# Mutations in a minibinder against a Dermabacter polyketide cyclase family protein

The target was the Dermabacter protein annotated as "polyketide cyclase / dehydrase and lipid transport", possibly a single domain of it.

Target sequence: MSDARTLSRTDYTFRARGHFALSQDEAWDRMTQQWLPAWLGLQSIPLMVGGPLVKNPGKNRQIIGKVLGSALGHRIRVEYDSPLVSARIIVQATLMEDEGATVLELDVEHAPSHDALETLREAWSERVAAAEAEVAREHEAHRAL

Starting binder: SIRRYAEQAAYSYRVYRRAGILDLDPDEAFEAAVRRYAASGNGRPPTPAERREMRRVYDEAVR

Predicted complex (target, then binder):
């Protein structure tokens, strides 16, 4: 009963969604090169499976996680040491086309407690919402011209 | 597209280089990008012309 399917879990999961008036390639570049690195507290992240997530590149570099999955233009999955909850969590960003725009589904997994989950939900939902607002402002500026 | 695979490989290599992680041979990273392209929904290796374009894009982007 207990050997193959241990159901004792200390992790919790949530999903945030954002809608962006960007092509899927534009959203991929913004998410992988701007948003996700900043959300992880990093200057940049590699886009290849096994790529280390490096804090303070150069002199005092620290490896705080790695890329678990990467599908060009569609999905990136990382694990990293989250300072918000002092635990290793998983973040997965998935992009889907929606009628000329792009939907981001951001999944956070392996929260170590209910309190950690709520901390992560608040922070990551705000990050996605801020990115959504950023793009909306860019589009309003273009329309005003 | 074949250019996007080359661009992503170059970007990842530059990330490693900036991080001071120099285990990765840039030519091996390029060949990995070729294999990823061939294994994607395309189902075939790049043609000689496509491979030359991949190399050109990659080399410029890793500089």
């Amino acid at each position: 009963m207990s050997d193959a399917r241990t159901l004792s879990r200390t992790d919790y999961t949530f999903r945030a969604r954002g809608h962006f008036a960007l092509s899927q390639d534009e959203a991929w570049d913004r998410m992988t090169q701007q948003w996700l690195p900043a959300w992880l507290g990093l200057q940049s992240i590699p886009l290849m499976v096994g790529g280390p997530l490096v804090k303070n590149p150069g002199k005092n570099r620290q490896i705080i996680g790695k890329v678990l999955g990467s599908a060009l233009g569609h999905r990136i999955r990382v694990e990293y040491d989250s300072p918000l909850v002092s635990a290793r969590i998983i973040v997965q960003a998935t992009l889907m086309e929606d009628e000329g725009a792009t939907v981001l589904e951001l999944d956070v997994e392996h929260a170590p407690s209910h309190d950690a989950l709520e901390t992560l939900r608040e922070a990551w939902s705000e990050r996605v919402a801020a990115a959504e607002a950023e793009v909306a402002r860019e589009h309003e500026a273009h329309r005003a011209l | 597209s074949i250019r996007r695979y080359a661009e992503q490989a170059a970007y990842s290599y530059r990330v490693y280089r900036r991080a001071g992680i120099l285990d990765l041979d840039p030519d091996e990273a390029f060949e990995a990008a070729v294999r990823r392209y061939a294994a994607s929904g395309n189902g075939r290796p790049p043609t000689p012309a496509e491979r030359r374009e991949m190399r050109r894009v990659y080399d410029e982007a890793v500089r």

All structures and effects on binding described here were computed, and none was tested by experiment.

## R18E

Arg18, in the binder's first helix, only grazed the target's Ser44 and Pro57. With glutamate there, the variant ranked about level with the starting binder, which remained the working design. Glu18 brushed target Pro57 and Gly58, probably too lightly for the reversed charge to matter.

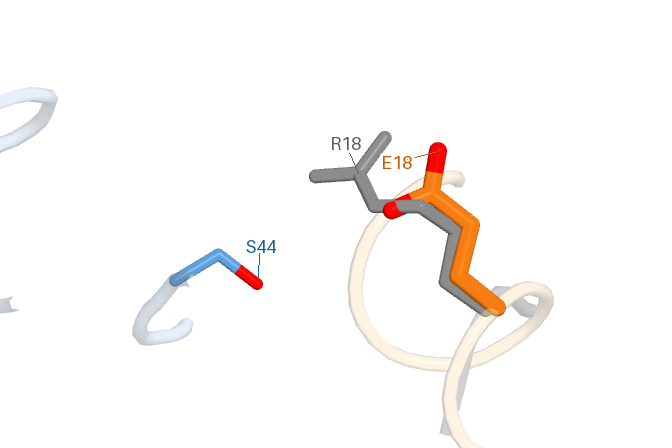
R18E beside target Ser44, with the old side chain in gray, the new one in orange and the target in blue. Dashes in these pictures mark polar contacts in a single prediction; the discussion ignores those that don't recur across predictions.

## Y5I

Isoleucine replaced Tyr5, which rested against target Leu72 from the first helix. The variant ranked far lower and could not be placed reliably on the target. A short, branched side chain may be a poor substitute for the broad face of a ring.

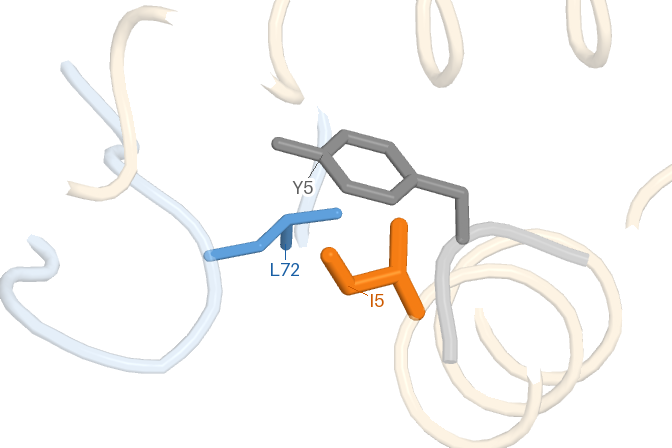
Y5I and target Leu72.

## Y11F

This mutation removed the hydroxyl from Tyr11, a first-helix residue lying against target Gln33 and Leu47. It was computed to be strongly unfavorable. No dependable binding arrangement emerged, so the hydroxyl appeared to matter for reasons the contacts did not reveal.

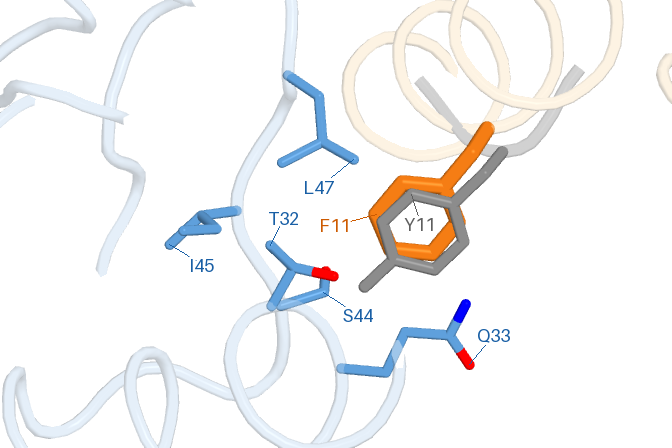
Y11F among target Thr32, Gln33, Ser44, Ile45 and Leu47.

## Y5A

The binder's Tyr5, the partner of target Leu72, was next cut back to alanine. This variant ranked far worse, and its position on the target was uncertain. As with isoleucine, loss of the ring was a plausible cause.

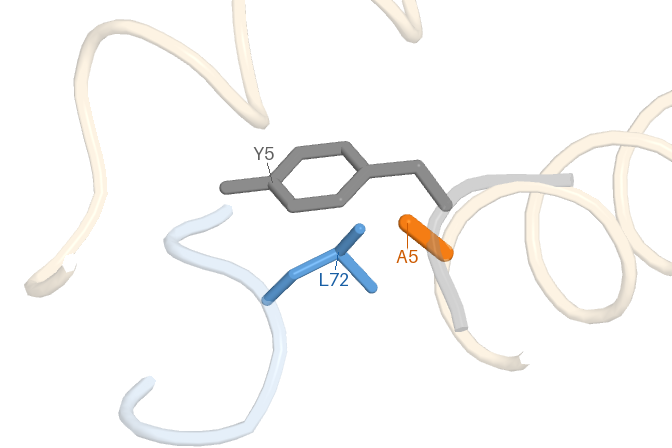
Y5A and target Leu72.

## Q8R and R18E

Gln8, in the first helix, lay against target Leu47 and Leu72. Its mutation to arginine was combined with glutamate at the peripheral Arg18. The pair ranked far lower and gave no trustworthy model of the complex. Since R18E alone had been neutral, Q8R was the likelier cause, perhaps because it put a charge beside the leucines.

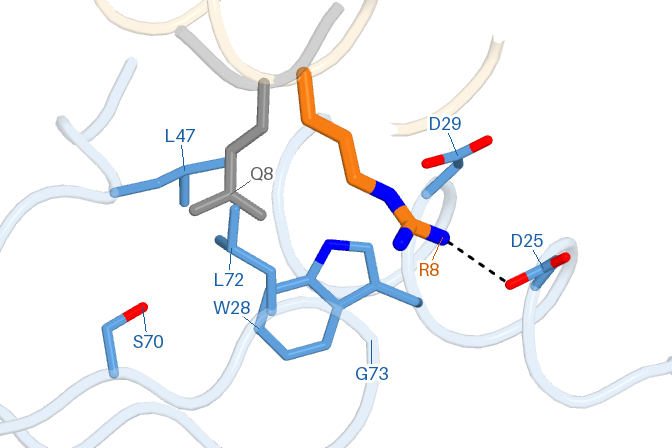
Q8R with nearby target residues, including Trp28, Leu47 and Leu72.

## V15A

Alanine shortened Val15, which met target Ser44, Ile45 and Pro46 from the first helix. The ranking was essentially unchanged, and valine was retained. Ala15 reached only Pro46, while the binder's Arg36 gained a hydrogen bond to the backbone of target Leu47, which may have offset the lost packing.

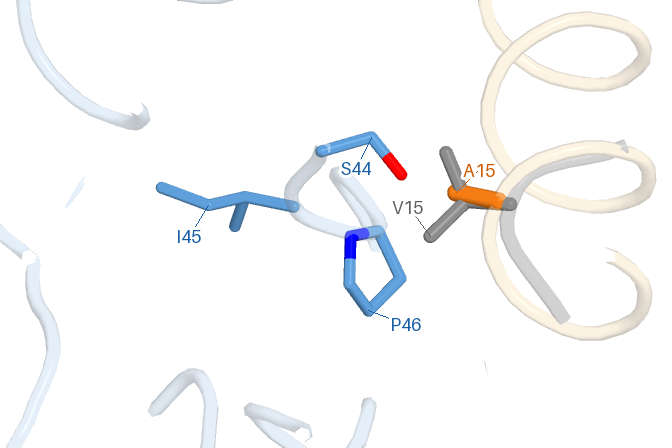
V15A facing target Ser44, Ile45 and Pro46.

## R36Q

In the second helix, Arg36 made only glancing contact with target Leu47, Met48 and Ser70. Glutamine ranked better and entered the working design. Gln36 formed a hydrogen bond to the Ser70 backbone, suggesting that a shorter, neutral amide suited this partly nonpolar surface more than a loosely held charge.

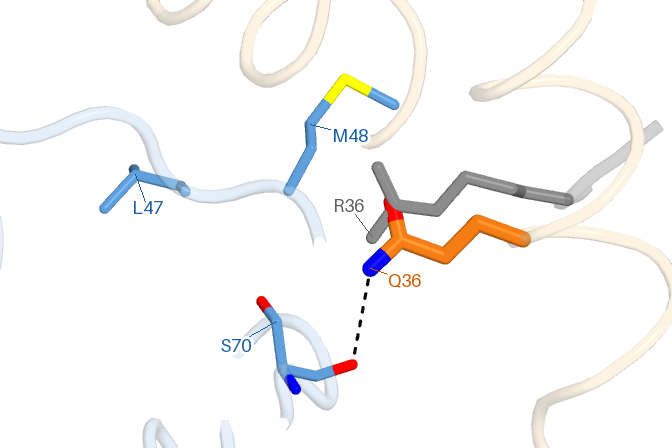
R36Q near target Leu47, Met48 and Ser70.

## R4K and A32L

Lysine replaced Arg4 in the first helix, and leucine replaced Ala32 in the second. Arg4 had formed a salt bridge with target Asp29 and leaned on Asp25 and Leu72, whereas Ala32 scarcely reached Met48. Together the mutations were computed to be unfavorable, and the binding geometry was unresolved. Either losing arginine's flat guanidinium group or adding bulk at position 32 could have been responsible.

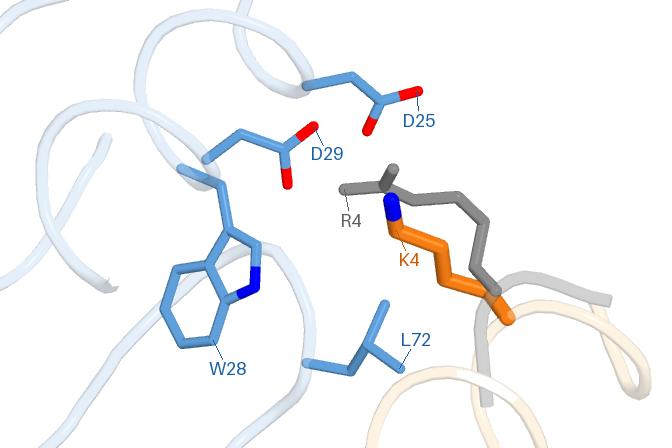
R4K with target Asp25, Trp28, Asp29 and Leu72.

## A19V and I21A

Ala19, at the end of the first helix, touched target Val54, and Ile21, in the following loop, touched Pro52. Enlarging the former to valine while trimming the latter to alanine gave a variant that ranked higher, and both mutations were carried forward.

Val19 contacted target Pro57 as well as Val54, and the backbones of binder residues 19 and 20 formed hydrogen bonds with target Arg61. Ala21 only skimmed Pro52 and Arg61. Shifting bulk from loop to helix may have let this turn settle against the target, although neither mutation was tested alone.

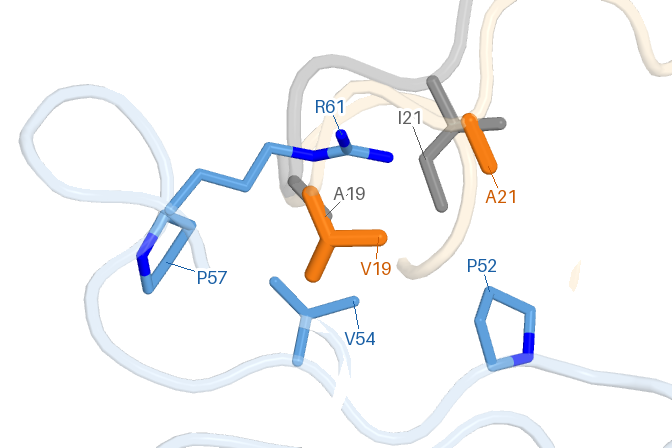
A19V and I21A beside target Pro52, Val54, Pro57 and Arg61.

## Q8W and Y16L

Tryptophan replaced Gln8 and leucine replaced Tyr16, both in the first helix. In the working design, Gln8 hydrogen-bonded to target Trp28 and touched Leu47 and Leu72. Tyr16 covered target Pro46, Met48, Gly51 and Pro52, with a hydrogen bond to the Gly51 backbone. The combination was computed to be favorable and became the working design.

Trp8 spread across target Asp25, Trp28, Leu72 and Gly73 and hydrogen-bonded to Asp29, while Leu16 kept the contacts with Pro46 and Pro52. Nearby, the binder's Ser12 shifted its packing from target Met48 to Leu47 and gained a hydrogen bond to the Met48 backbone. Binder Gln36 came against Met48, and Arg4 left Leu72. An indole offers both a wide nonpolar face and a hydrogen-bond donor, which plausibly suited this mixed surface, but the gain could be assigned only to the pair.

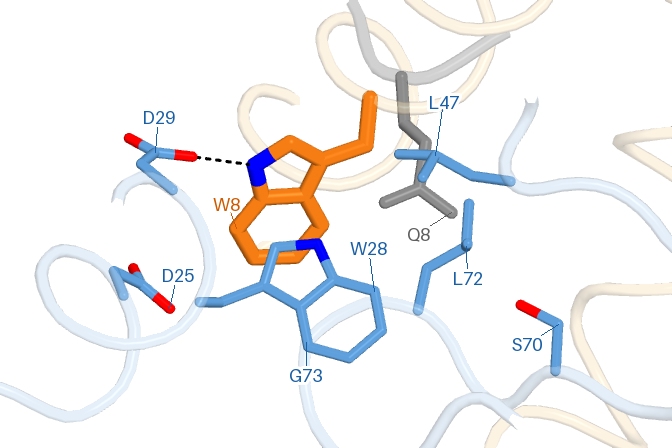
Q8W with surrounding target residues, including Asp25, Trp28, Asp29, Leu72 and Gly73.

## W8Q and S12E

This variant returned Trp8, with its broad contact around target Trp28, to glutamine. It also put glutamate at Ser12, which hydrogen-bonded to the backbone of target Leu47 and Met48. It ranked far worse than the working design.

Gln8 bonded to Trp28 and touched Leu72. Glu12 preserved the backbone bonds and lay along target Pro46 to Met48. Binder Tyr11 gained a bond to the target's Ile45 backbone, but Gly20 lost its bond to target Arg61, and Ser40 its contact with Ala71. Removing the indole, fitting a larger, charged residue at position 12, or both may have shifted the binder.

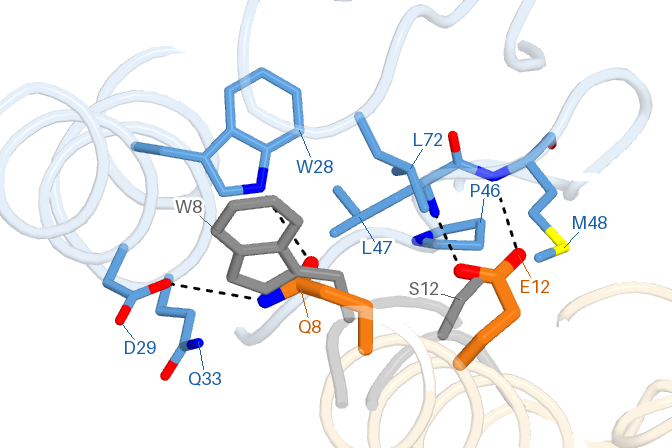
W8Q and S12E with target residues including Trp28, Pro46, Leu47, Met48 and Leu72.

## A9F and L16A

In the first helix, Ala9, which hardly reached target Leu72, became phenylalanine, and Leu16, which sat against Pro46 and Pro52, became alanine. The result ranked much lower. Phe9 found target Met48, but Ala16 had no lasting contact. Uncovering the prolines was a likely cost, though the added ring may also have contributed.

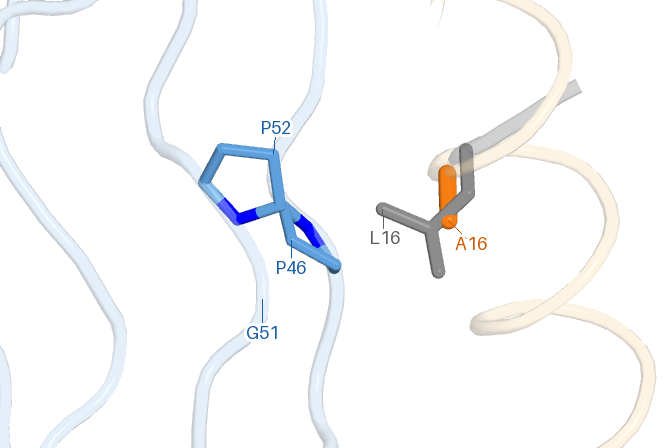
L16A opposite target Pro46, Gly51 and Pro52.

## Y11V

The binder's Tyr11 still lay against target Gln33 and Leu47. Mutation to valine was computed to be unfavorable. Val11 retained Leu47 but lost Gln33. Taken with Y11F, this suggested that the site favored the full reach of tyrosine, including its polar tip.

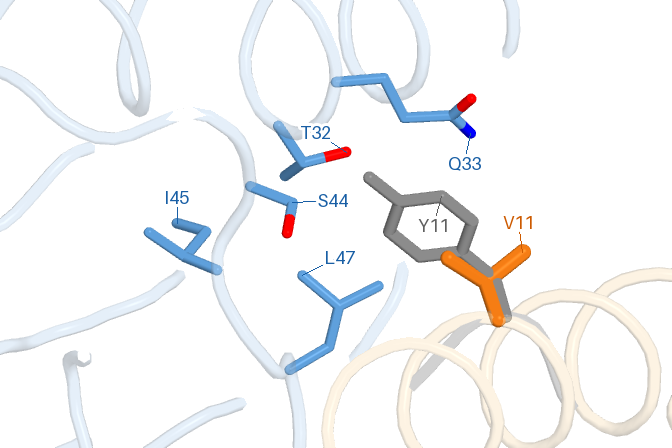
Y11V among target Thr32, Gln33, Ser44, Ile45 and Leu47.

## Y5I in the Trp8 background

Isoleucine again replaced Tyr5, which had kept its contact with target Leu72. The variant ranked lower. This time the model showed Ile5 just brushing Leu72, and the distant bond from binder Gly20 to target Arg61 was lost. The ring may therefore have helped to seat the whole helix.

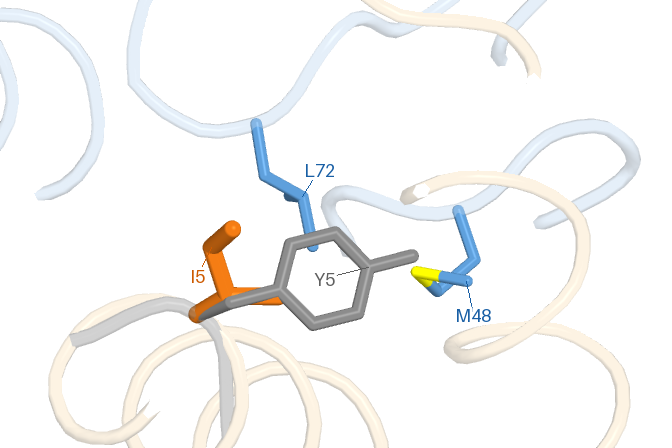
Y5I near target Met48 and Leu72.

## R18P and S40Q

Proline replaced Arg18, which by now hydrogen-bonded to target Ser44, and glutamine replaced Ser40, which touched target Ala71 from the second helix. The pair was computed to be highly unfavorable. Gln40 kept Ala71 and added a bond to the target's Leu72 backbone, but Pro18 made no persistent contact, and binder Gly20 lost Arg61. Proline lacks the amide hydrogen that a helix uses and may have distorted the first helix, although its effect was not isolated.

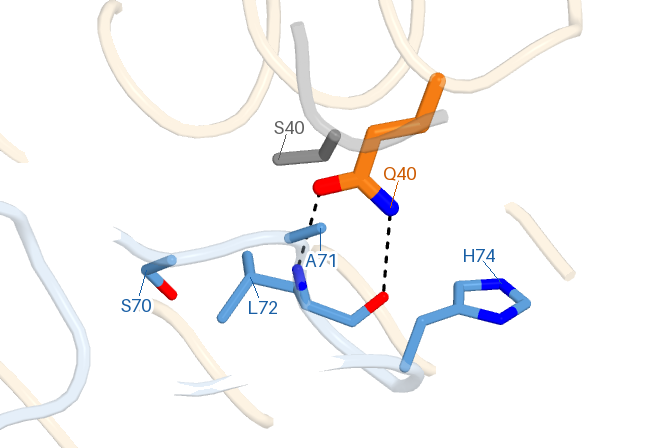
S40Q beside target Ser70, Ala71, Leu72 and His74.

## Y5R

Arginine took the place of the binder's Tyr5 next to target Leu72. This variant ranked far worse. Arg5 hydrogen-bonded to target His74 instead of covering Leu72, and the neighboring Arg4 lost a salt bridge with target Asp25. The new polar contact apparently could not make up for these losses.

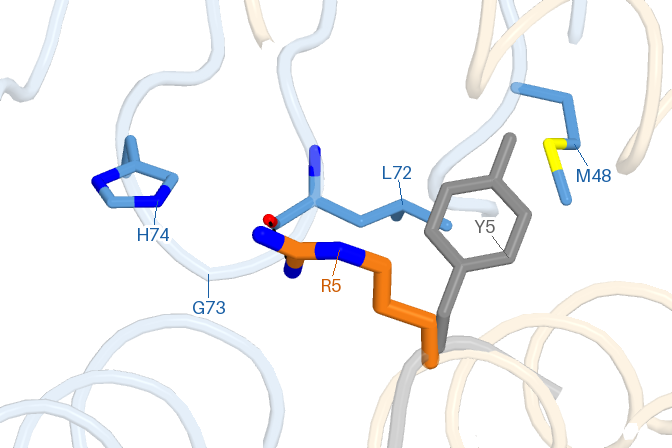
Y5R with target Met48, Leu72, Gly73 and His74.

## A33L

Ala33, in the second helix, was in marginal contact with target Met48. Leucine there ranked far lower. Leu33 found no stable partner on the target, and binder Gln36 lost its packing against Met48, so the extra bulk may have disturbed the placement of this helix.

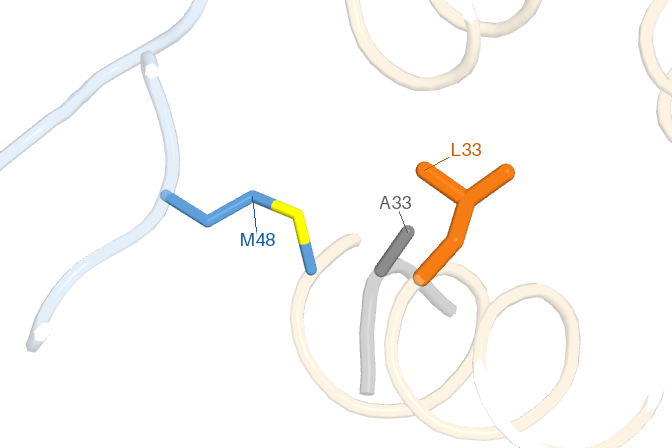
A33L and target Met48.

## The final design and what the target favored

The best design carried Q8W, Y16L, A19V, I21A and R36Q. It ranked far higher than the starting binder, and its interface was predicted with confidence.

Final binder: SIRRYAEWAAYSYRVLRRVGALDLDPDEAFEAAVRQYAASGNGRPPTPAERREMRRVYDEAVR

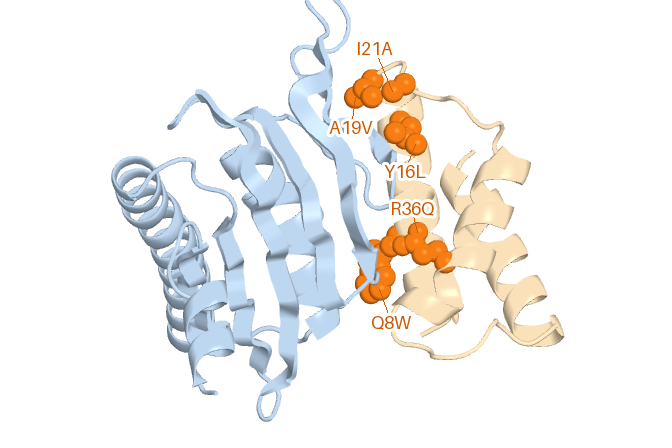
The final complex, with the target in pale blue, the binder in pale orange and the side chains that differ from the start as orange spheres.

The predictions favored an interface carried mainly by the binder's first helix. At one end, Arg4 paired with target Asp25 and Asp29, and aromatic side chains supplied broad packing: Tyr5 on target Leu72, Trp8 against Trp28 and Leu72, and Tyr11 on Gln33 and Leu47. A small, polar Ser12 bonded to the target backbone at Leu47 and Met48.

Farther along, the favored variants set medium-sized aliphatic residues, Leu16 and Val19, against the target's Pro46, Pro52, Val54 and Pro57, with a small Ala21 beside the turn that bonded to target Arg61. On the second helix, neutral Gln36 was preferred to arginine near target Met48 and Ser70. Binder positions 15 and 18 tolerated alanine and glutamate, respectively, in the starting design.

The predictions argued against replacing the tyrosine at position 5 or 11 and against enlarging Ala33 to leucine. Less certainly, because the evidence came from paired mutations, they disfavored arginine at 8, glutamate at 12, alanine at 16, proline at 18, and lysine at 4 combined with leucine at 32.